Biochemist: The target is a bacterial lipocalin family protein: MKKLLSVLFALFLIACTNPDISGTWTQPVPNMPTMTQGFILNPDGTAKSVNMATLQYETWTLNGNELTMTGRSIGNGQTIEFSETYILEKLSPDTLVLRNGDMELTYTRQ

The starting nanobody, numbered sequentially along its chain, is: QVQLVESGGALVQPGGSLRLSCAASGFISDDSAASWYRQAPGKEREWVAAILMEFGLTSYEDSVKGRFTISRDDARNTVYLQMNSLKPEDTAVYYCARAGLFALLRQDYWGQGTQVTVSS

The two are predicted to dock like this:
């Protein structure tokens, strides 16, 4: 009984060892200080946008320091599917920093 | 490749009106902000107005509030700045900018500017 509980606890911990990138990440909108936008990264690899209708994240994967997000984006009367890979520069309990080329994006955990 | 082209700058008398246009080509997500900036000779570039493209929420620099209105067309590929009650201190090159909120867009796209001159 004790060993079986230890194995189940260890298996549960292994199943919960997904990167601590899961959660709700937001940033303020420039020049609109009362507005925030962002995304939700679910442990099952699905994603969802926060406070956006025209940039809809659908999935994410993390391979090393490369975060890939997929989804659909609406703009200029068009809809495109996208897959974008970001470099994970920093991940702490409350801060997420992503880089895409020269662009750096800083998010706060909700 | 994304291009922003401003138009509508002109010489106008004080108290007059102008409408500036900023047409975008290429794909720009509606999850972005469009802004107008201006730069008078010998001064730093200053923010004038912004619109959140998805929701249509606007904000303005205090000196233009009530005189200037930022808006967008129904297709969201053109952004306007309606400038009323123009004053000599509004004389500047006006730039439009688009900044993506997420990395799908480059964070900053800028137009080349359009000259507005308010003088008698």
């Amino acid at each position: 009984m004790k060993k079986l509980l230890s194995v189940l606890f260890a298996l549960f911990l292994i199943a919960c060892t997904n990167p601590d990138i899961s959660g709700t990440w937001t940033q303020p909108v420039p020049n609109m200080p009362t507005m925030t936008q962002g995304f939700i990264l679910n442990p099952d690899g699905t994603a969802k946008s926060v406070n956006m209708a025209t940039l809809q994240y659908e999935t994410w994967t993390l391979n090393g320091n490369e975060l890939t997000m997929t989804g659909r984006s609406i703009g200029n009367g068009q809809t495109i599917e996208f897959s974008e890979t970001y470099i994970l520069e920093k991940l702490s309990p409350d801060t997420l920093v992503l880089r895409n080329g020269d662009m750096e994006l800083t998010y706060t955990r909700q | 490749q994304v291009q922003l082209v401003e138009s509508g700058g002109a010489l106008v008398q004080p108290g007059g009106s102008l409408r500036l246009s900023c047409a975008a080509s290429g794909f720009i997500s509606d999850d972005s902000a469009a802004s107008w900036y201006r730069q008078a000779p010998g001064k730093e570039r200053e923010w004038v107005a912004a619109i959140l493209m998805e929701f249509g929420l606007t904000s303005y620099e205090d000196s233009v509030k009530g005189r200037f209105t930022i808006s967008r067309d129904d297709a969201r590929n053109t952004v306007y700045l309606q400038m009323n009650s123009l004053k000599p201190e509004d004389t500047a090159v006006y730039y439009c900018a688009r900044a993506g909120l997420f990395a799908l867009l480059r964070q900053d796209y800028w137009g080349q500017g359009t000259q507005v001159t308010v003088s008698s």

Structural biologist: All structures and effects here are computed predictions, with no binding measurements behind them.

Biochemist: What does E54I do in the binder's CDR2?

Structural biologist: E54 lies against target M52, A53 and T54, hydrogen bonding to the backbone of the latter two. Predicted affinity decreases sharply. The mutant has no reliable placement, plausibly because isoleucine's side chain cannot form those bonds.

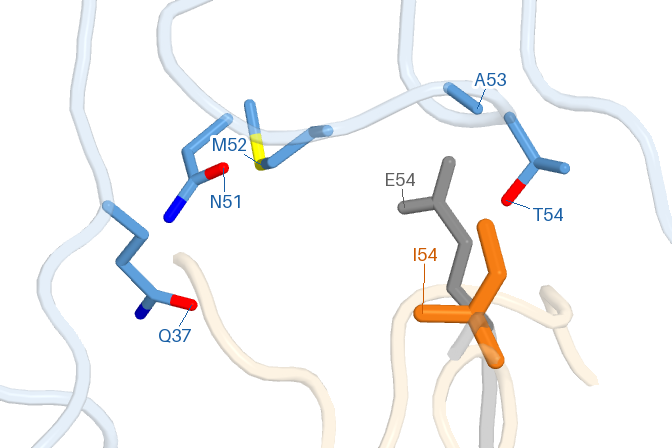
E54I near target M52, A53 and T54, with the old side chain gray, the new one orange and target residues blue. In every panel, a dashed line is a polar contact in that particular model; only those that persist from model to model count as bonds in the text.

Biochemist: How about I28T in CDR1 with F102V in CDR3?

Structural biologist: I28 grazes target G75 and N76, while F102 sits among target Q37, F39, M52, L55, Y57 and Y107. The pair is predicted to be strongly deleterious. No convincing complex emerges, and neither substitution can be blamed individually.

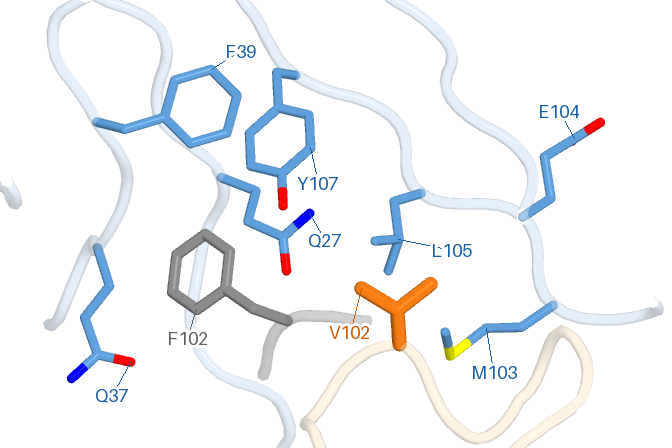
F102V, overlaid on the earlier pose, near target Q37, F39 and Y107.

Biochemist: And A99E in CDR3?

Structural biologist: A99 has no consistent target contact. The mutant is expected to be a stronger binder and becomes the baseline. E99 has no consistent contact either, but binder R106 gains a salt bridge to target E84 and a backbone hydrogen bond with target D102. Some hydrophobic contacts elsewhere disappear. The effect may be indirect, through the loop's shape.

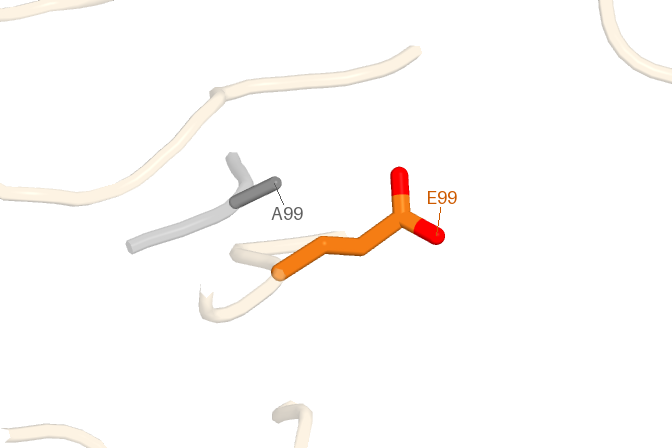
A99E, with no target residue close enough to draw.

Biochemist: What happens with F27R and D31G, both in CDR1?

Structural biologist: F27 covers target S73, I74, G75, Q78 and I80, and D31 now rests on target L55. By the model, this mutant is far less likely to bind, and its position is uncertain. Lost aromatic packing or a looser loop could be responsible.

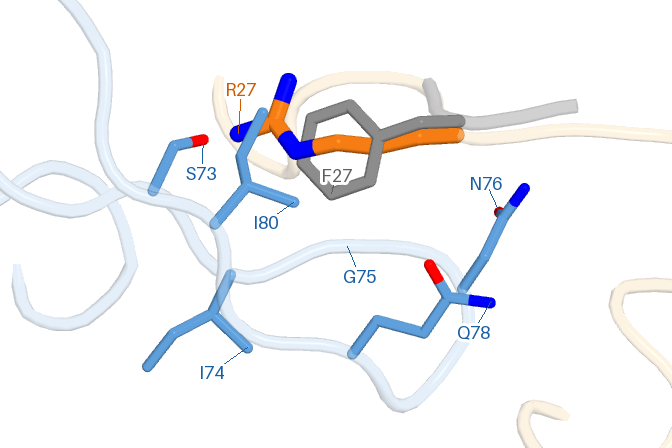
F27R, overlaid on the earlier pose, near target S73, G75 and I80.

Biochemist: Suppose we combine S29V in CDR1 with L57I in CDR2?

Structural biologist: S29 hydrogen bonds to target S73, and L57 touches target M32. Predicted affinity decreases greatly, with no dependable pose. Valine lacks the bonding hydroxyl, though isoleucine's different branching might also matter.

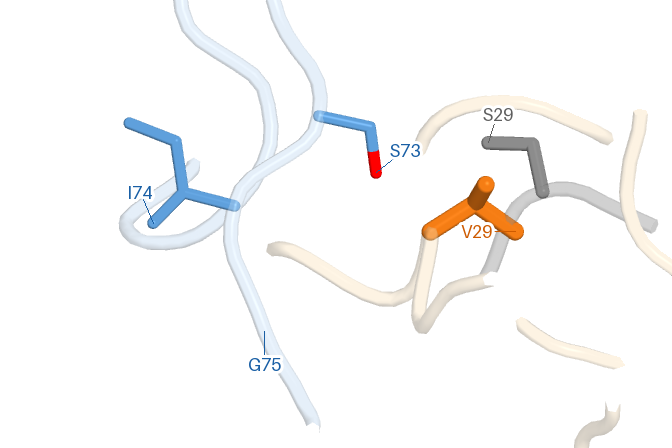
S29V beside target S73, I74 and G75.

Biochemist: What about F27W alone?

Structural biologist: F27 lies across target S73 to G75, Q78 and I80. The mutant is expected to be a much weaker binder and cannot be placed confidently. The larger ring may be hard to accommodate in this background.

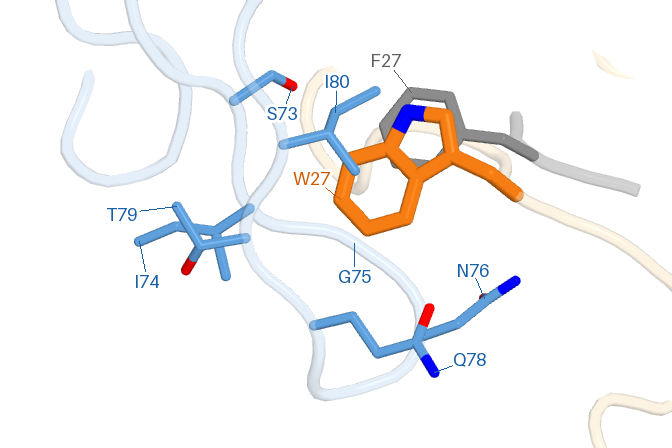
F27W near target S73, G75, Q78 and I80.

Biochemist: And F27W together with F102G?

Structural biologist: F27 has those same neighbours. In this baseline, F102 contacts target Q37 and M52, with a backbone hydrogen bond to target Y107. The combination is predicted to be beneficial, so both substitutions join A99E in the baseline. W27 rests on target S73, G75 and I80 and hydrogen bonds to the G75 backbone, which phenylalanine's ring cannot do. G102 only brushes the target. Removing bulk from CDR3 may let the binder settle so that tryptophan fits, but no mutant isolates F102G.

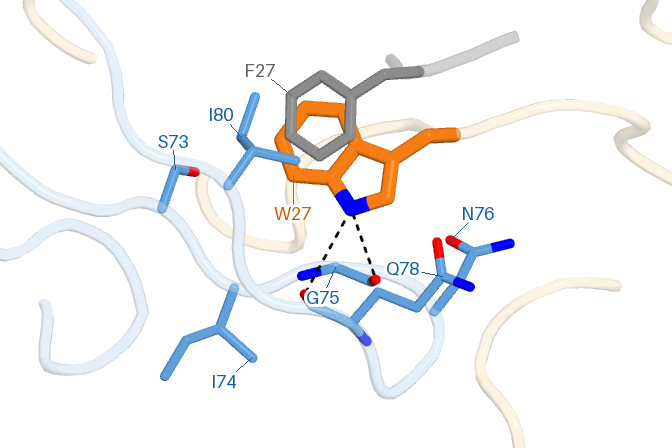
F27W in the double mutant, near target S73, G75 and I80.

Biochemist: What if W27F restores phenylalanine, alongside A103R in CDR3?

Structural biologist: W27 has that packing and its bond to target G75. A103 touches target Y57, and its backbone bonds to target Y57 and Y86. Predicted affinity decreases. F27 regains its earlier contacts without the hydrogen bond, and R103 merely skims target Y86. Lost bonds at either site could explain it.

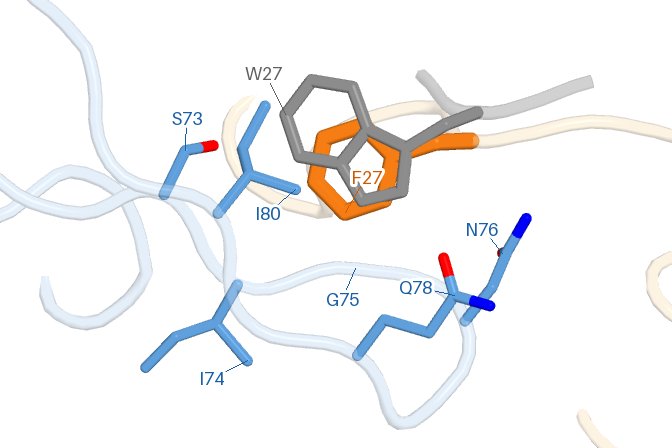
W27F beside target S73, I74, G75 and I80.

Biochemist: How does W27F fare with E54D?

Structural biologist: W27 bonds to target G75, while E54 contacts target M52, A53 and T54, bonding to the A53 and T54 backbone and the T54 side chain. The model makes this mutant less likely to bind. F27 again packs without bonding. The shorter D54 keeps the backbone bonds but loses target M52 and the T54 side-chain bond, so reach may matter, although the two effects cannot be separated.

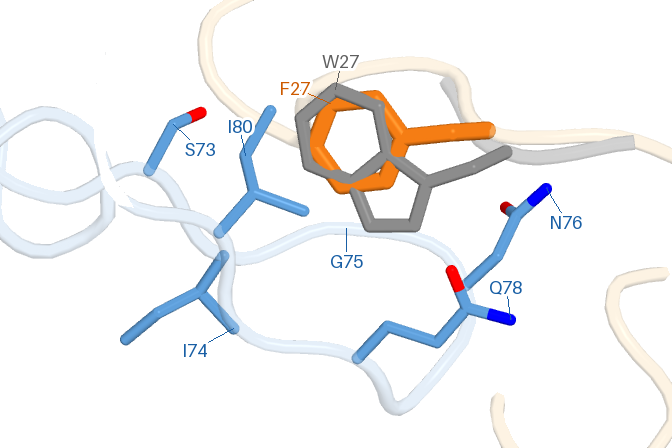
W27F near target G75, Q78 and I80.

Biochemist: What does L57Y do?

Structural biologist: L57 leans on target M32. The substitution is predicted to be deleterious. Tyrosine reaches both target M32 and M35, but binder D30 loses packing against target I74 and G75, and binder L52 leaves target M52. Extra bulk here may shift the other contacts out of register.

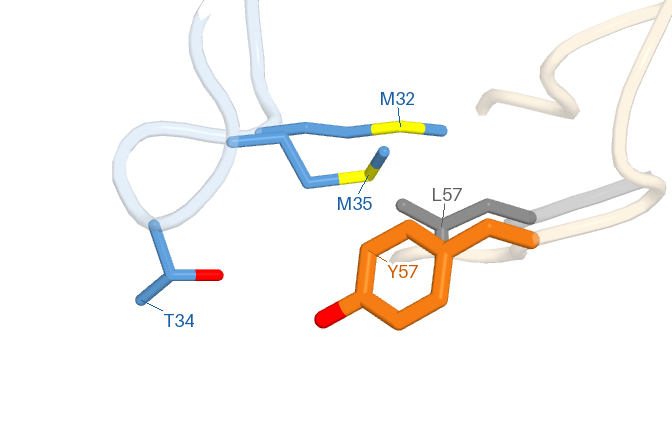
L57Y beside target M32, T34 and M35.

Biochemist: And L105K in the binder's CDR3?

Structural biologist: That leucine touches target N100. The change is predicted to be neutral, and the baseline stays. Lysine only grazes target E84 and Y86, forming no salt bridge, which suggests this side chain contributes little.

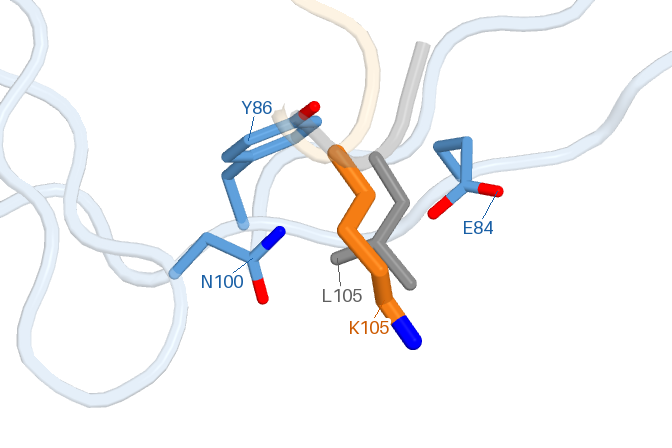
L105K near target E84, Y86 and N100.

Biochemist: What about W27R with D31E?

Structural biologist: W27 sits on target S73, G75 and I80. D31 contacts target M52 and L55, and its backbone bonds to target T54. A much weaker binder is expected. E31 preserves those contacts, while R27 touches target G75 and I80 but bonds to S73 instead of G75. Binder A103 also loses its bond to target Y57. Removing the aromatic ring is a plausible cause, but D31E may contribute.

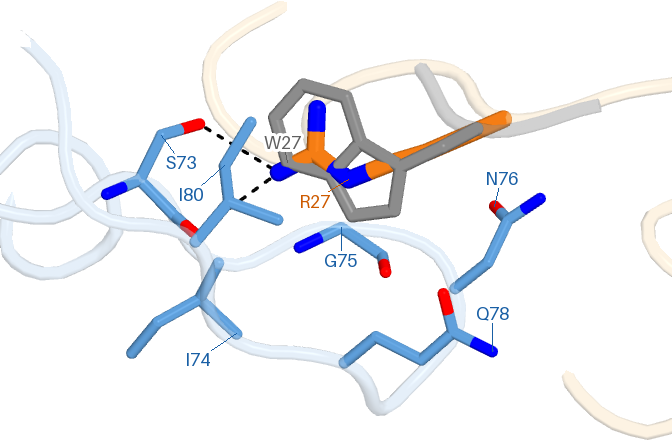
W27R beside target S73, G75 and I80.

Biochemist: How does D30S in CDR1 turn out?

Structural biologist: D30 lies against target T54, I74 and G75, pairing backbone to backbone with I74. Predicted affinity decreases steeply. Serine keeps that pairing and the T54 contact and adds a bond to the I74 backbone, but no longer packs against I74 or G75. Binder L52 and F55 also lose target M52. These losses may contribute, but do not clearly explain so large an effect.

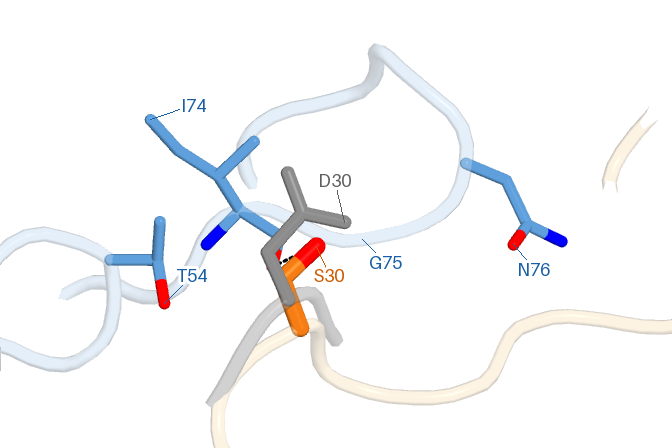
D30S near target T54, I74 and G75.

Biochemist: And G102T with L104V, both in CDR3?

Structural biologist: G102 lightly touches target Q37, L55, Y57 and Y86, and L104 rests on target F82. Predicted affinity is essentially unchanged, so neither is kept. T102 packs against target Q37 and L55, and V104 against target L55, Y57 and F82. Binder D31 meanwhile loses target M52 and its T54 bond, perhaps cancelling the gains.

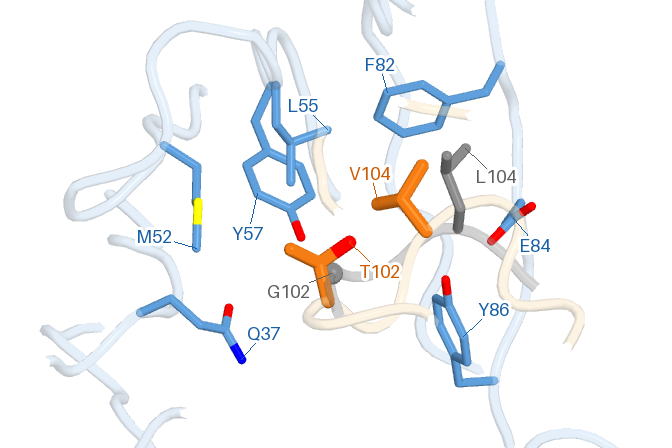
L104V and G102T among target Q37, L55, Y57 and F82.

Biochemist: What follows from D31P with L104H?

Structural biologist: D31 meets target M52, L55 and T54, and L104 meets target F82. This mutant is less likely to bind, by the model. H104 contacts target L55, F82 and E84, while P31 touches only target G75, and binder S29 loses its bond to target S73. Proline, rigid and lacking a backbone NH, may distort CDR1, though histidine's share is unknown.

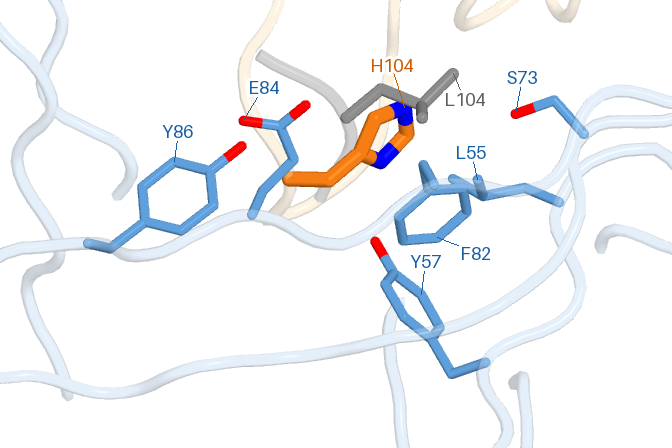
L104H near target L55, F82 and E84.

Biochemist: What does D30R do?

Structural biologist: D30 contacts target T54, I74 and G75. The mutant is expected to be a weaker binder. Like serine, arginine retains the T54 contact and the backbone pairing but loses packing against target I74 and G75. Aspartate seems to fit this spot better than either.

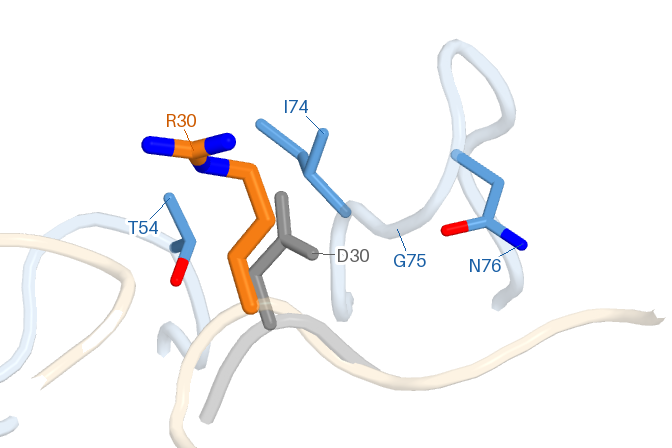
D30R beside target T54, I74 and G75.

Biochemist: And D31A by itself?

Structural biologist: D31 lies against target M52 and L55, its backbone bonded to target T54. Predicted affinity increases, and this becomes the baseline. Alanine keeps the backbone bond and the L55 contact, while binder L101 gains target M52 and binder L104 gains target Y57 and E84. A small, uncharged side chain probably suits these hydrophobic neighbours better than a carboxylate.

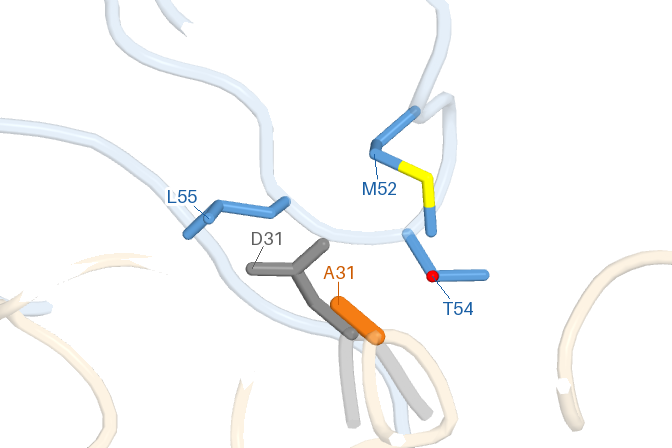
D31A near target M52, T54 and L55.

Biochemist: Which design ranks highest overall?

Structural biologist: The one carrying F27W, D31A, A99E and F102G. It is expected to be a much stronger binder than the start, with moderate confidence in its modelled interface: QVQLVESGGALVQPGGSLRLSCAASGWISDASAASWYRQAPGKEREWVAAILMEFGLTSYEDSVKGRFTISRDDARNTVYLQMNSLKPEDTAVYYCAREGLGALLRQDYWGQGTQVTVSS

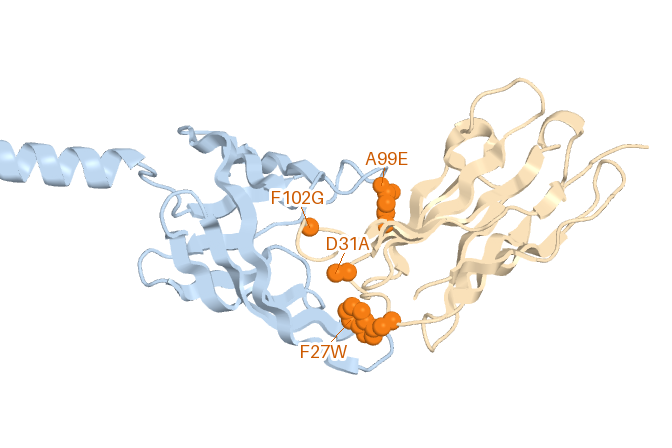
The whole final complex, with the target pale blue, the binder pale orange and side chains that differ from the start as orange spheres.

Biochemist: So what does this target want from a binder?

Structural biologist: The predictions favor a CDR1 fitted along target S73 to G75, with an aromatic ring at binder position 27, aspartate at 30, alanine at 31 beside target L55, and probably a hydrogen-bonding serine at 29. Tryptophan at 27 is favored with a small residue at 102, and strongly disfavored with phenylalanine there.

In CDR2, they favor glutamate at 54 to bond with target A53 and T54, and leucine over tyrosine at 57 beside target M32. In CDR3, binder L101 and L104 provide hydrophobic packing, the latter among target Y57, M69, F82 and Y86. Glutamate at 99 appears to help indirectly, and position 105 tolerates lysine.

They argue against isoleucine at binder position 54 and serine or arginine at 30. Arginine at 27 or 103 and glycine or proline at 31 also look unfavorable, though that evidence comes only from paired substitutions.